Fitting an antibody to a SnoaL-like domain

This site poses a mixed chemical problem: aromatic and other greasy side chains, which favor burial, lie among charged and polar groups, which need water or a partner. The target is a SnoaL-like domain-containing protein from the Mycobacterium simiae complex, and the binder is an antibody Fv. Every structure and binding outcome here is computed, not measured.

Target: MTELNHPQPQLVFDIVDTMDVDKLATLFAEGARVVFGNQAPYVGQEAIKRGAKDFFDTIAGLKHTLMRVWEVGDDTIAHVEATYQRKDGTEVSLPVATIYHTNGDGKIDDYRVFFDVTPIYM

Starting binder: VH: EVQLLESGGGLEQPGGSLRLSCVVSGFTEKPIFMNWVRQAPGKGLEWVAIILPVVNLKYHADSVKGRFTISRDDSKNTLFLQMNNLRAEDTAVYYCTTQIITKKRGYTYFWGQGTLVTVSS VL: DIVMTQSPLSLPVSPGEPASISCRSTQSLQFEDRNLLDWYLQKPGQSPQLLIYLASNRASGVPDRFSGSGSGTYFTLKISRVEAEDFGVYYCVQRLQFPYTFGQGTKLEIK

The predicted pose of the binder on its target:
């Protein structure tokens, strides 16, 4: 068993895949920053939940498949395949890089998602 | 029912500025794309600018880059096109359009009636 | 930019006759199993209205006489029997990449 001070990537993405903004918020420190694609940062629990809800409301489903992980100190870098289900019943899979930093309490305080969002809406 | 109403068009001199507005009403779903499309008199359609509101991602046609800026005010459900340094070739009817994806109907598109911009030297 | 070329640019027809309009792109419009090509009709004095999305799907309220087909770089819009309300200018548009680009238009006009 690995005695890590930060959330395991599979657990993180399983929680994100629920599309439950209250569960999602439990991953983050009180003043955490989330950057989603090219957007300005969402800072703090309330902004993170509002930003996530706005995005989740545009899709019908989400599934991350973990491809590779690099851990460098308190930073985790994950290459995932993210599958988005559209509201019309079709889906699209995209390559995504997610980088997150974990603080001393095991909470994420910086979480960044690098991808091109536009194919979801094609 | 979703309706889009453009305003802010008019007559302007070259080098001048205008701000177009598009008020969206009857909206029950968040729009996926919001766009400005223009049509010069007697000519075809030209895509001017697009915003993906959910991620605030913006694109502009090369012909207007640096001069026009698309933006949105969520509190008033209003799309804008700020048009600076106007040129005669910007003369056109400007349409606001939006796209929604729904479970029932899939892709649904809405267009406004257009607002005329005339740039005359 | 992807260039969209329509043919013909003008198409005189009598009511009751079939019509066919083509659209060609400078690169494939295929993304996954989809072709990101839509067709619009602009009637005189009106805003454009969507007829066909994703090459072959009729938009809501569009009559069965309209059909779209094609894939990759070549697409066709067909009207099985032209009616009086069908006259106007038809445009194809690609949505594969920004900037989105329209064909030059095909004017369907009474013969």
């Amino acid at each position: 068993m690995t005695e890590l001070n930060h959330p395991q990537p599979q657990l993180v993405f399983d929680i994100v895949d629920t599309m439950d903004v209250d569960k999602l918020a439990t991953l983050f420190a009180e003043g955490a920053r989330v950057v989603f694609g090219n957007q300005a940062p969402y800072v703090g629990q309330e902004a993170i939940k509002r930003g996530a809800k706005d995005f989740f409301d545009t899709i019908a489903g989400l599934k991350h498949t973990l491809m590779r992980v690099w851990e460098v100190g308190d930073d985790t870098i994950a290459h995932v395949e993210a599958t988005y289900q559209r509201k019309d019943g079709t889906e699209v899979s995209l390559p995504v890089a997610t980088i997150y930093h974990t603080n001393g309490d095991g909470k994420i305080d910086d979480y960044r998602v690098f991808f091109d969002v536009t194919p979801i809406y094609m | 029912e979703v309706q889009l109403l453009e305003s802010g068009g008019g007559l302007e001199q070259p080098g001048g500025s205008l701000r177009l507005s598009c008020v969206v009403s009857g909206f029950t779903e968040k729009p996926i794309f919001m766009n400005w499309v223009r049509q010069a008199p007697g000519k075809g359609l030209e895509w001017v600018a697009i915003i993906l509101p959910v991620v605030n991602l913006k694109y502009h046609a090369d012909s207007v880059k640096g001069r026009f800026t698309i933006s949105r005010d969520d509190s008033k459900n209003t799309l804008f096109l700020q048009m600076n340094n106007l040129r005669a070739e910007d003369t056109a009817v400007y349409y606001c359009t939006t796209q929604i994806i729904t479970k029932k109907r899939g892709y649904t598109y809405f267009w406004g009636q257009g607002t005329l911009v005339t740039v005359s030297s | 930019d992807i260039v969209m070329t329509q043919s013909p640019l003008s198409l005189p027809v009598s009511p009751g006759e079939p019509a066919s309009i083509s659209c060609r792109s400078t690169q494939s419009l295929q993304f996954e199993d989809r072709n990101l090509l839509d067709w619009y009709l602009q009637k005189p004095g009106q805003s454009p209205q969507l007829l066909i999305y994703l090459a072959s799907n009729r938009a809501s309220g569009v009559p069965d006489r309209f059909s779209g087909s094609g894939s990759g770089t070549y697409f066709t819009l067909k009207i099985s029997r032209v009616e009086a309300e069908d006259f106007g200018v038809y445009y194809c548009v690609q949505r594969l990449q920004f900037p989105y680009t329209f064909g030059q238009g095909t004017k369907l006009e009474i013969k």

H: and L: mark the binder's heavy and light chains, and unprefixed residues belong to the target. Numbering is sequential along each chain. Each trial is compared with the running best, initially the starting binder.

Q: What does L:L36→F do to the binder's affinity for the target?

A: It lowers predicted affinity sharply. In CDR-L1, L:L36 rests against M122, the target's last residue. With phenylalanine there, no reliable binding arrangement emerges. Both side chains are greasy, so the rigid, larger ring may simply not fit. The edit is dropped.

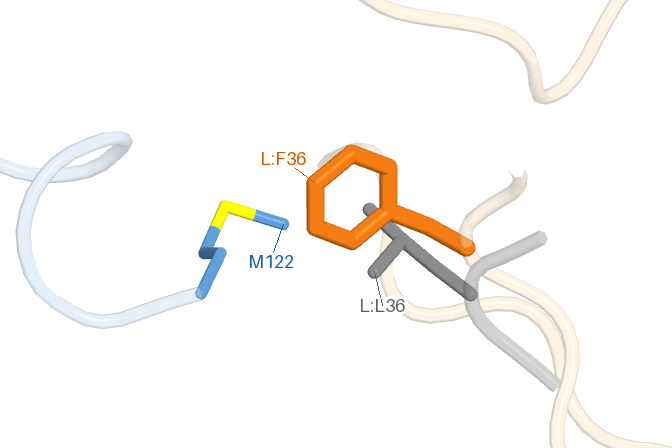
L:L36→F beside M122, with the old side chain gray, the new one orange and target residues blue. Throughout, dashed lines are the polar contacts of just the one model drawn; only those that persist from model to model count as bonds in the text.

Q: Does binding get worse or better with H:K103→S/H:G106→R?

A: Worse, most likely. These CDR-H3 residues only graze the target, H:K103 at K87 and H:G106 at D88, yet the variant has no dependable docking. Losing glycine's flexibility, or placing arginine near R86 and K87, could be responsible. Neither edit is kept.

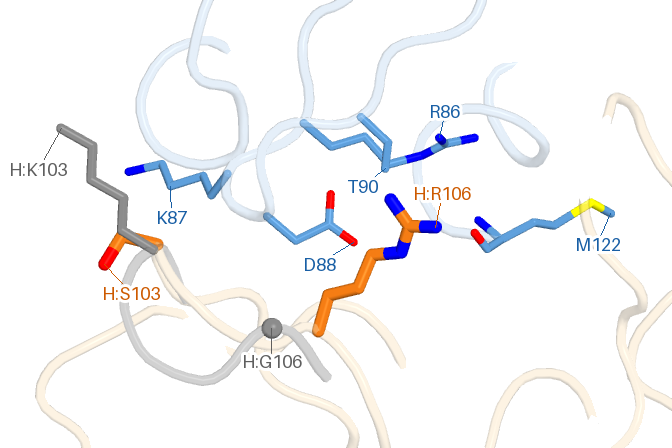
H:K103→S/H:G106→R laid onto the earlier design's pose, near R86, K87 and D88.

Q: Is H:F33→T predicted to give the better binder?

A: Yes, predicted better. The CDR-H1 phenylalanine lies against Y121, whereas threonine makes no lasting contact. Elsewhere, H:K30 gains contact with D57. Removing the ring may let neighboring residues settle more comfortably, though the contacts do not establish this. The variant becomes the running best.

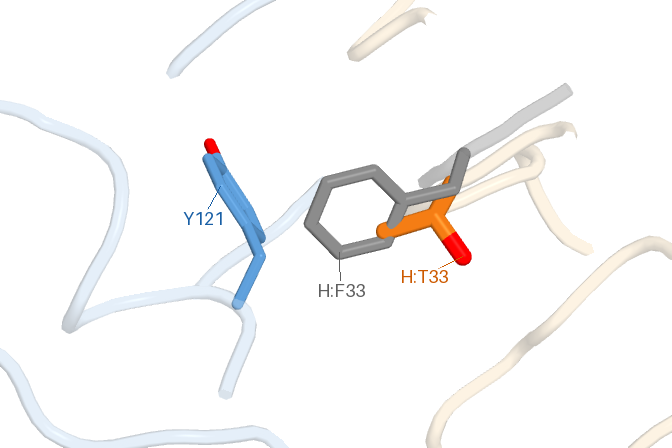
H:F33→T beside Y121.

Q: Is H:Y107→V/L:R34→L likely to make the binder stickier?

A: No, likely far less sticky. H:Y107 in CDR-H3 and L:R34 in CDR-L1 both hydrogen-bond to the backbone of M122, and the tyrosine also packs against that residue. Valine and leucine side chains cannot form such bonds, and no convincing complex is found. Removing the like charge near R86 evidently does not compensate. Both edits are discarded.

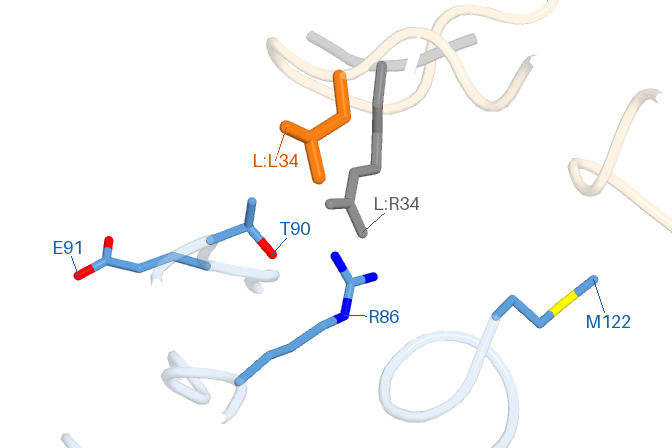
L:R34→L near R86, T90 and M122.

Q: How would you characterise the binding outcome of H:V55→G/L:Y100→I?

A: Improved binding, by prediction. In CDR-H2, H:V55 touches F36, Q39 and V117, while glycine retains only its backbone hydrogen bond to Q39. Its neighbors take up contacts: H:V54 with F36, and H:P53 with T58 and Y121. H:K30 loses D57 and its salt bridge to D54, and H:I32 leaves T58. In CDR-L3, isoleucine brushes M122, where tyrosine had no steady contact. Glycine may let CDR-H2 seat better, but neither edit is tested alone. Both are carried forward.

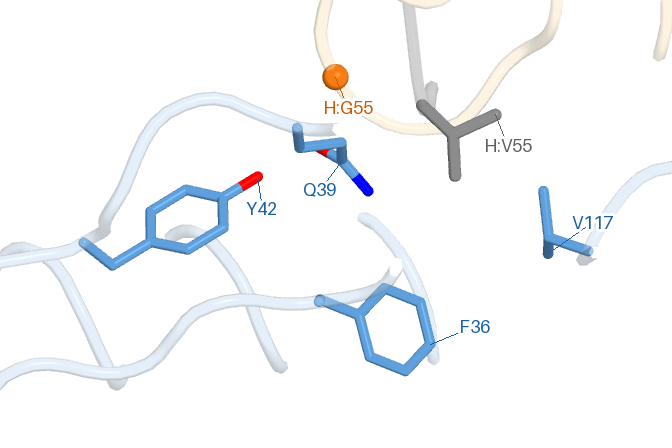
H:V55→G near F36, Q39 and V117.

Q: How does H:K103→F/L:E32→L look for binding?

A: Poor; predicted binding deteriorates greatly. L:E32 in CDR-L1 lies against V92 and hydrogen-bonds to the backbone of S93, which leucine merely skims. Phenylalanine loses H:K103's light touch on K87 and D88. Although L:R34 gains a hydrogen bond to T90, greasy groups seem ill suited to these polar surroundings. The running best stands.

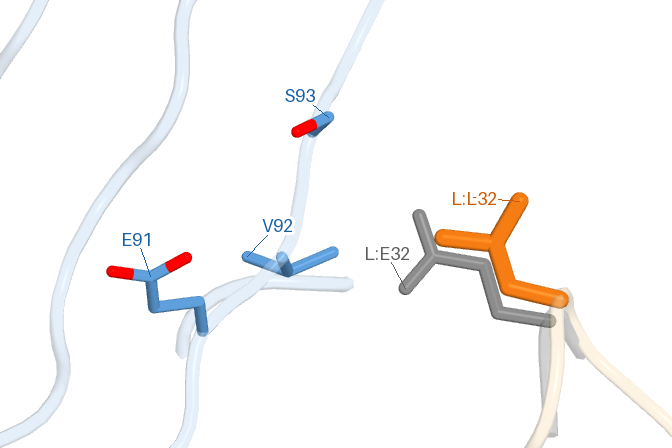
L:E32→L near V92 and S93.

Q: What does H:T33→M/H:P53→Y do to affinity?

A: It lowers it, in the model. Methionine reaches Y121 and M122, where threonine only grazes Y121. Tyrosine keeps H:P53's contact with T58 but loses Y121. Salt bridges form from H:E29 to K87 and H:K30 to D54, while the hydrogen bonds from H:G55 to Q39 and L:E32 to S93 disappear. The added bulk may unseat the loops. Neither edit is retained.

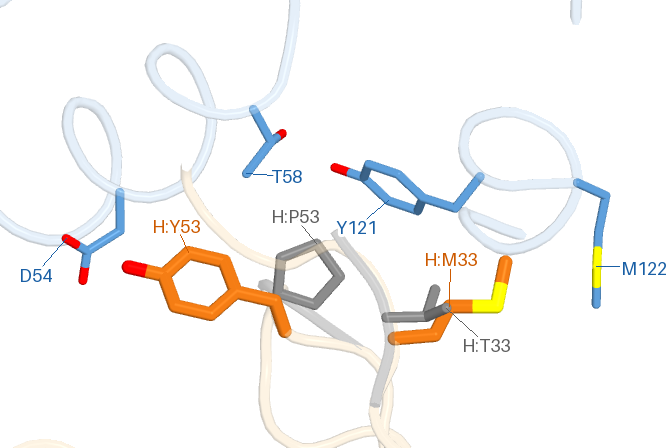
H:T33→M/H:P53→Y near T58, Y121 and M122.

Q: Does binding get worse or better with H:L52→N/L:F31→E?

A: Much worse, most likely. H:L52 in CDR-H2 lightly touches V117 and T118, and L:F31 in CDR-L1 covers V92 and P119. The variant finds no credible placement. An amide and an acid are plausibly costly to bury against these largely nonpolar surfaces, though either could dominate. Both are dropped.

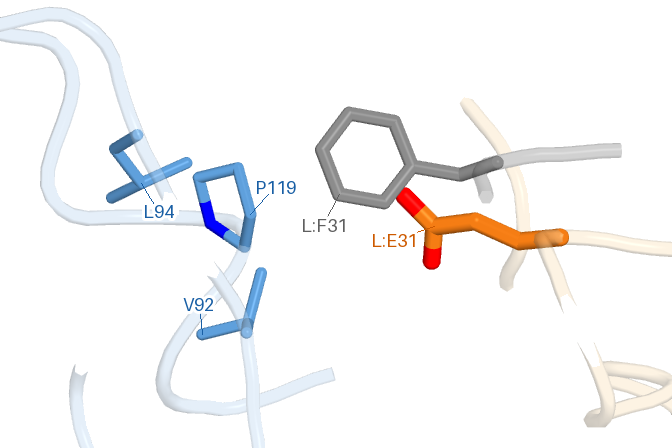
L:F31→E near V92, L94 and P119.

Q: Is H:V54→N/L:E32→H predicted to give the better binder?

A: No, predicted far worse. H:V54 nestles among the rings of F36, F55 and Y121. Asparagine contacts Q39 instead, and H:G55 loses its hydrogen bond there. Histidine gives up L:E32's contact with V92 and its bond to S93. Losing an aromatic anchor and these polar links together could explain the fall. The running best is unchanged.

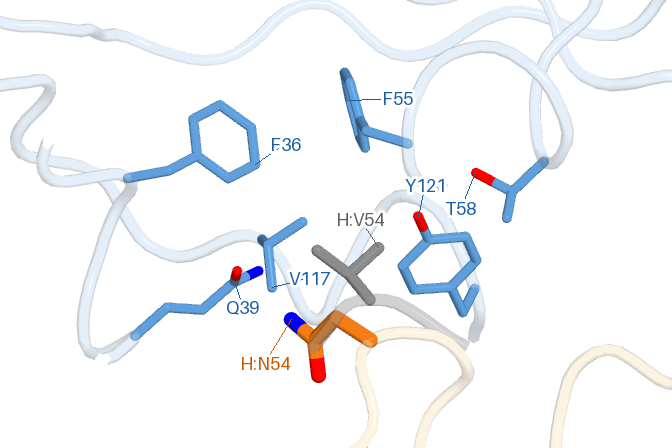
H:V54→N near F36, Q39, F55 and Y121.

Q: Is H:I101→K/L:I100→L likely to make the binder stickier?

A: No, likely much less sticky. H:I101 in CDR-H3 leans on K87 and D88, but lysine holds neither. The binder shifts, and L:E32 loses its bond to S93. Leucine brushes M122 just as L:I100 does, so suspicion falls on the lysine, perhaps repelled by R86 and K87. Neither edit stays.

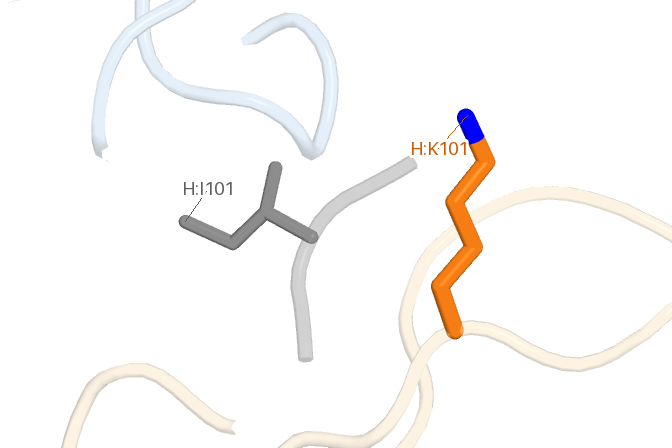
H:I101→K with the old binder laid onto the new pose and no target residue close enough to draw.

Q: How would you characterise the binding outcome of H:I32→L/L:F31→L?

A: Essentially unchanged binding, by prediction. In CDR-H1, leucine keeps H:I32's contact with Y121 and adds T58. The light-chain leucine loses L:F31's hold on V92 and P119, while L:R34 regains a hydrogen bond to the M122 backbone. Gains may offset losses, or the ring may be dispensable. The edits are not adopted.

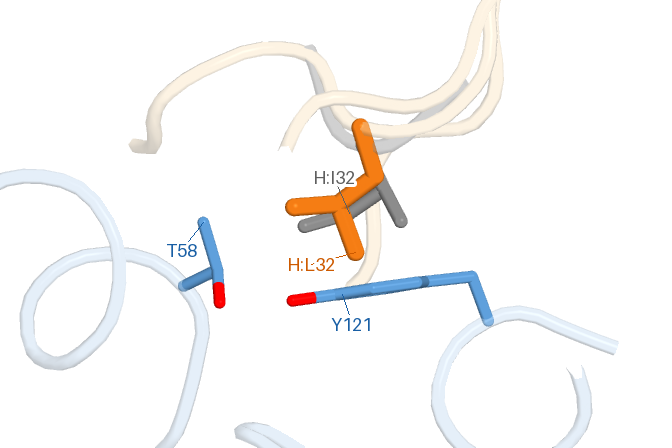
H:I32→L near T58 and Y121.

Q: How does H:Y107→W/L:E32→Q look for binding?

A: Promising: predicted binding improves. H:Y107 by now hydrogen-bonds to R86. Tryptophan bonds to D88 instead and lays its broad ring against Y121 and M122. Glutamine preserves the bond to the S93 backbone without a charge, although both it and L:F31 lose contact with V92. H:I50 reaches M122, and H:K103 contacts D88 and forms a backbone-to-backbone bond with K87. Tryptophan's mix of greasy surface and hydrogen-bond donor seems apt, but the credit cannot be divided. Both edits join the running best.

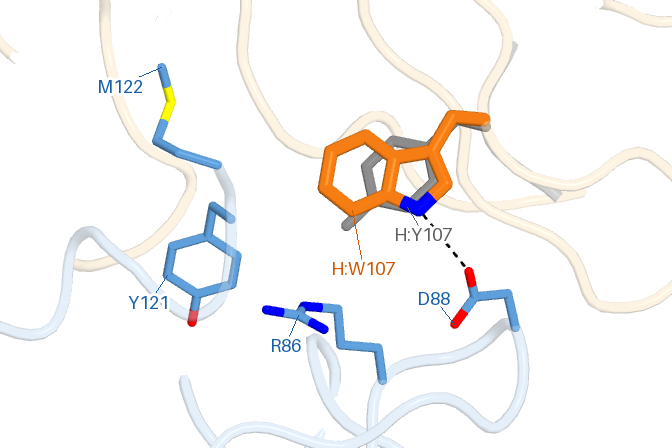
H:Y107→W near R86, D88, Y121 and M122.

Q: What does H:I101→L do to affinity?

A: Nothing meaningful; predicted affinity holds steady. Isoleucine contacts D88, and leucine contacts both D88 and R86. The position apparently accepts either branched hydrocarbon, and the extra contact brings no clear benefit. Isoleucine stays.

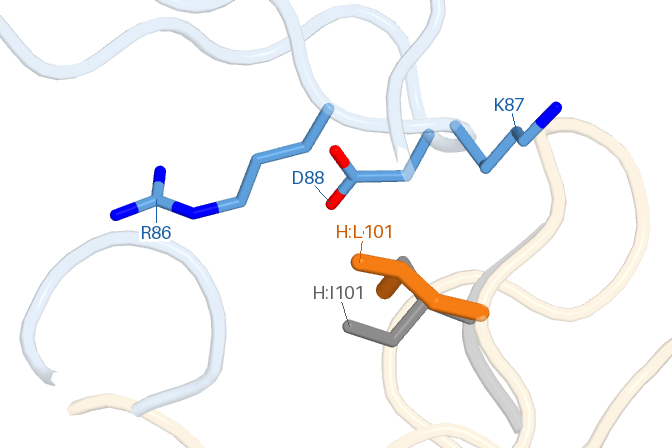
H:I101→L near R86, K87 and D88.

Q: Does binding get worse or better with H:Q99→W/H:I101→Q?

A: Worse, most likely. H:Q99 in CDR-H3 hydrogen-bonds to the backbone of Y121. Tryptophan instead touches and bonds to D88, while glutamine loses H:I101's contact there. H:W107 loses its own bond to D88, and H:K103 lets go of K87 and D88. New contacts, including an H:E29 salt bridge to K87, do not make up the difference. The two tryptophans may compete for one acid. Both edits are dropped.

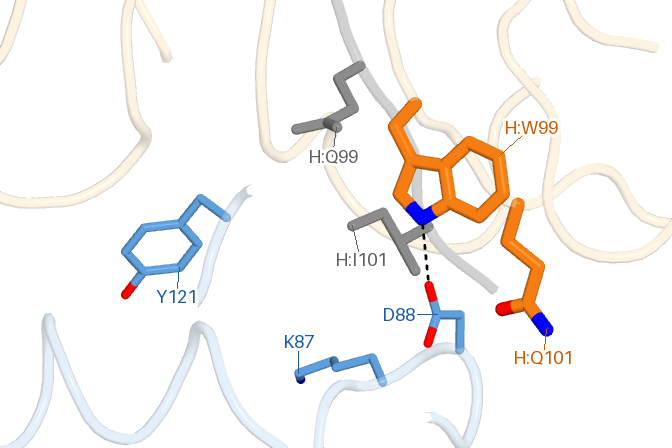
H:Q99→W/H:I101→Q near K87, D88 and Y121.

The best design overall carries H:F33→T/H:V55→G/H:Y107→W/L:E32→Q/L:Y100→I. It is predicted to bind far better than the start, with a confidently modelled interface.

Final binder: VH: EVQLLESGGGLEQPGGSLRLSCVVSGFTEKPITMNWVRQAPGKGLEWVAIILPVGNLKYHADSVKGRFTISRDDSKNTLFLQMNNLRAEDTAVYYCTTQIITKKRGWTYFWGQGTLVTVSS VL: DIVMTQSPLSLPVSPGEPASISCRSTQSLQFQDRNLLDWYLQKPGQSPQLLIYLASNRASGVPDRFSGSGSGTYFTLKISRVEAEDFGVYYCVQRLQFPITFGQGTKLEIK

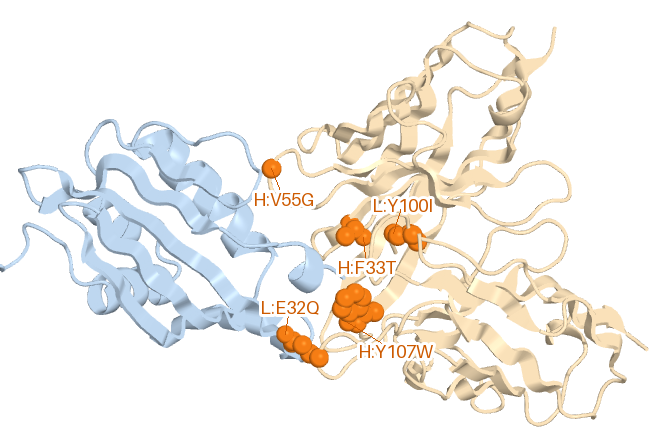
The final complex, with the target pale blue, the binder pale orange and side chains that differ from the start as orange spheres.

For this target, the predictions favor well-fitted nonpolar cover around Y121 and M122, supplied by H:I32, H:I50, H:P53, H:W107 and L:L36. H:V54 suits the aromatic cluster of F36, F55 and Y121, and H:L52 and L:F31 cover T118 and P119. Small residues are favored at H:33 and H:55, and isoleucine or leucine at H:101.

Around that core, the models favor hydrogen-bond partners, largely for the target's backbone: H:Q99 for Y121, L:R95 for M122, L:Q32 for S93, H:K103 for K87 and H:G55 for Q39. H:W107 also bonds to D88, and L:R34 to T90.

The predictions disfavor a ring at L:36. With less certainty, since these edits come in pairs, they also disfavor polar groups at H:52, H:54, H:101 and L:31, added positive charge near R86 and K87, and replacements that forfeit the backbone bonds. Extra salt bridges or bulk do not by themselves ensure better predicted binding.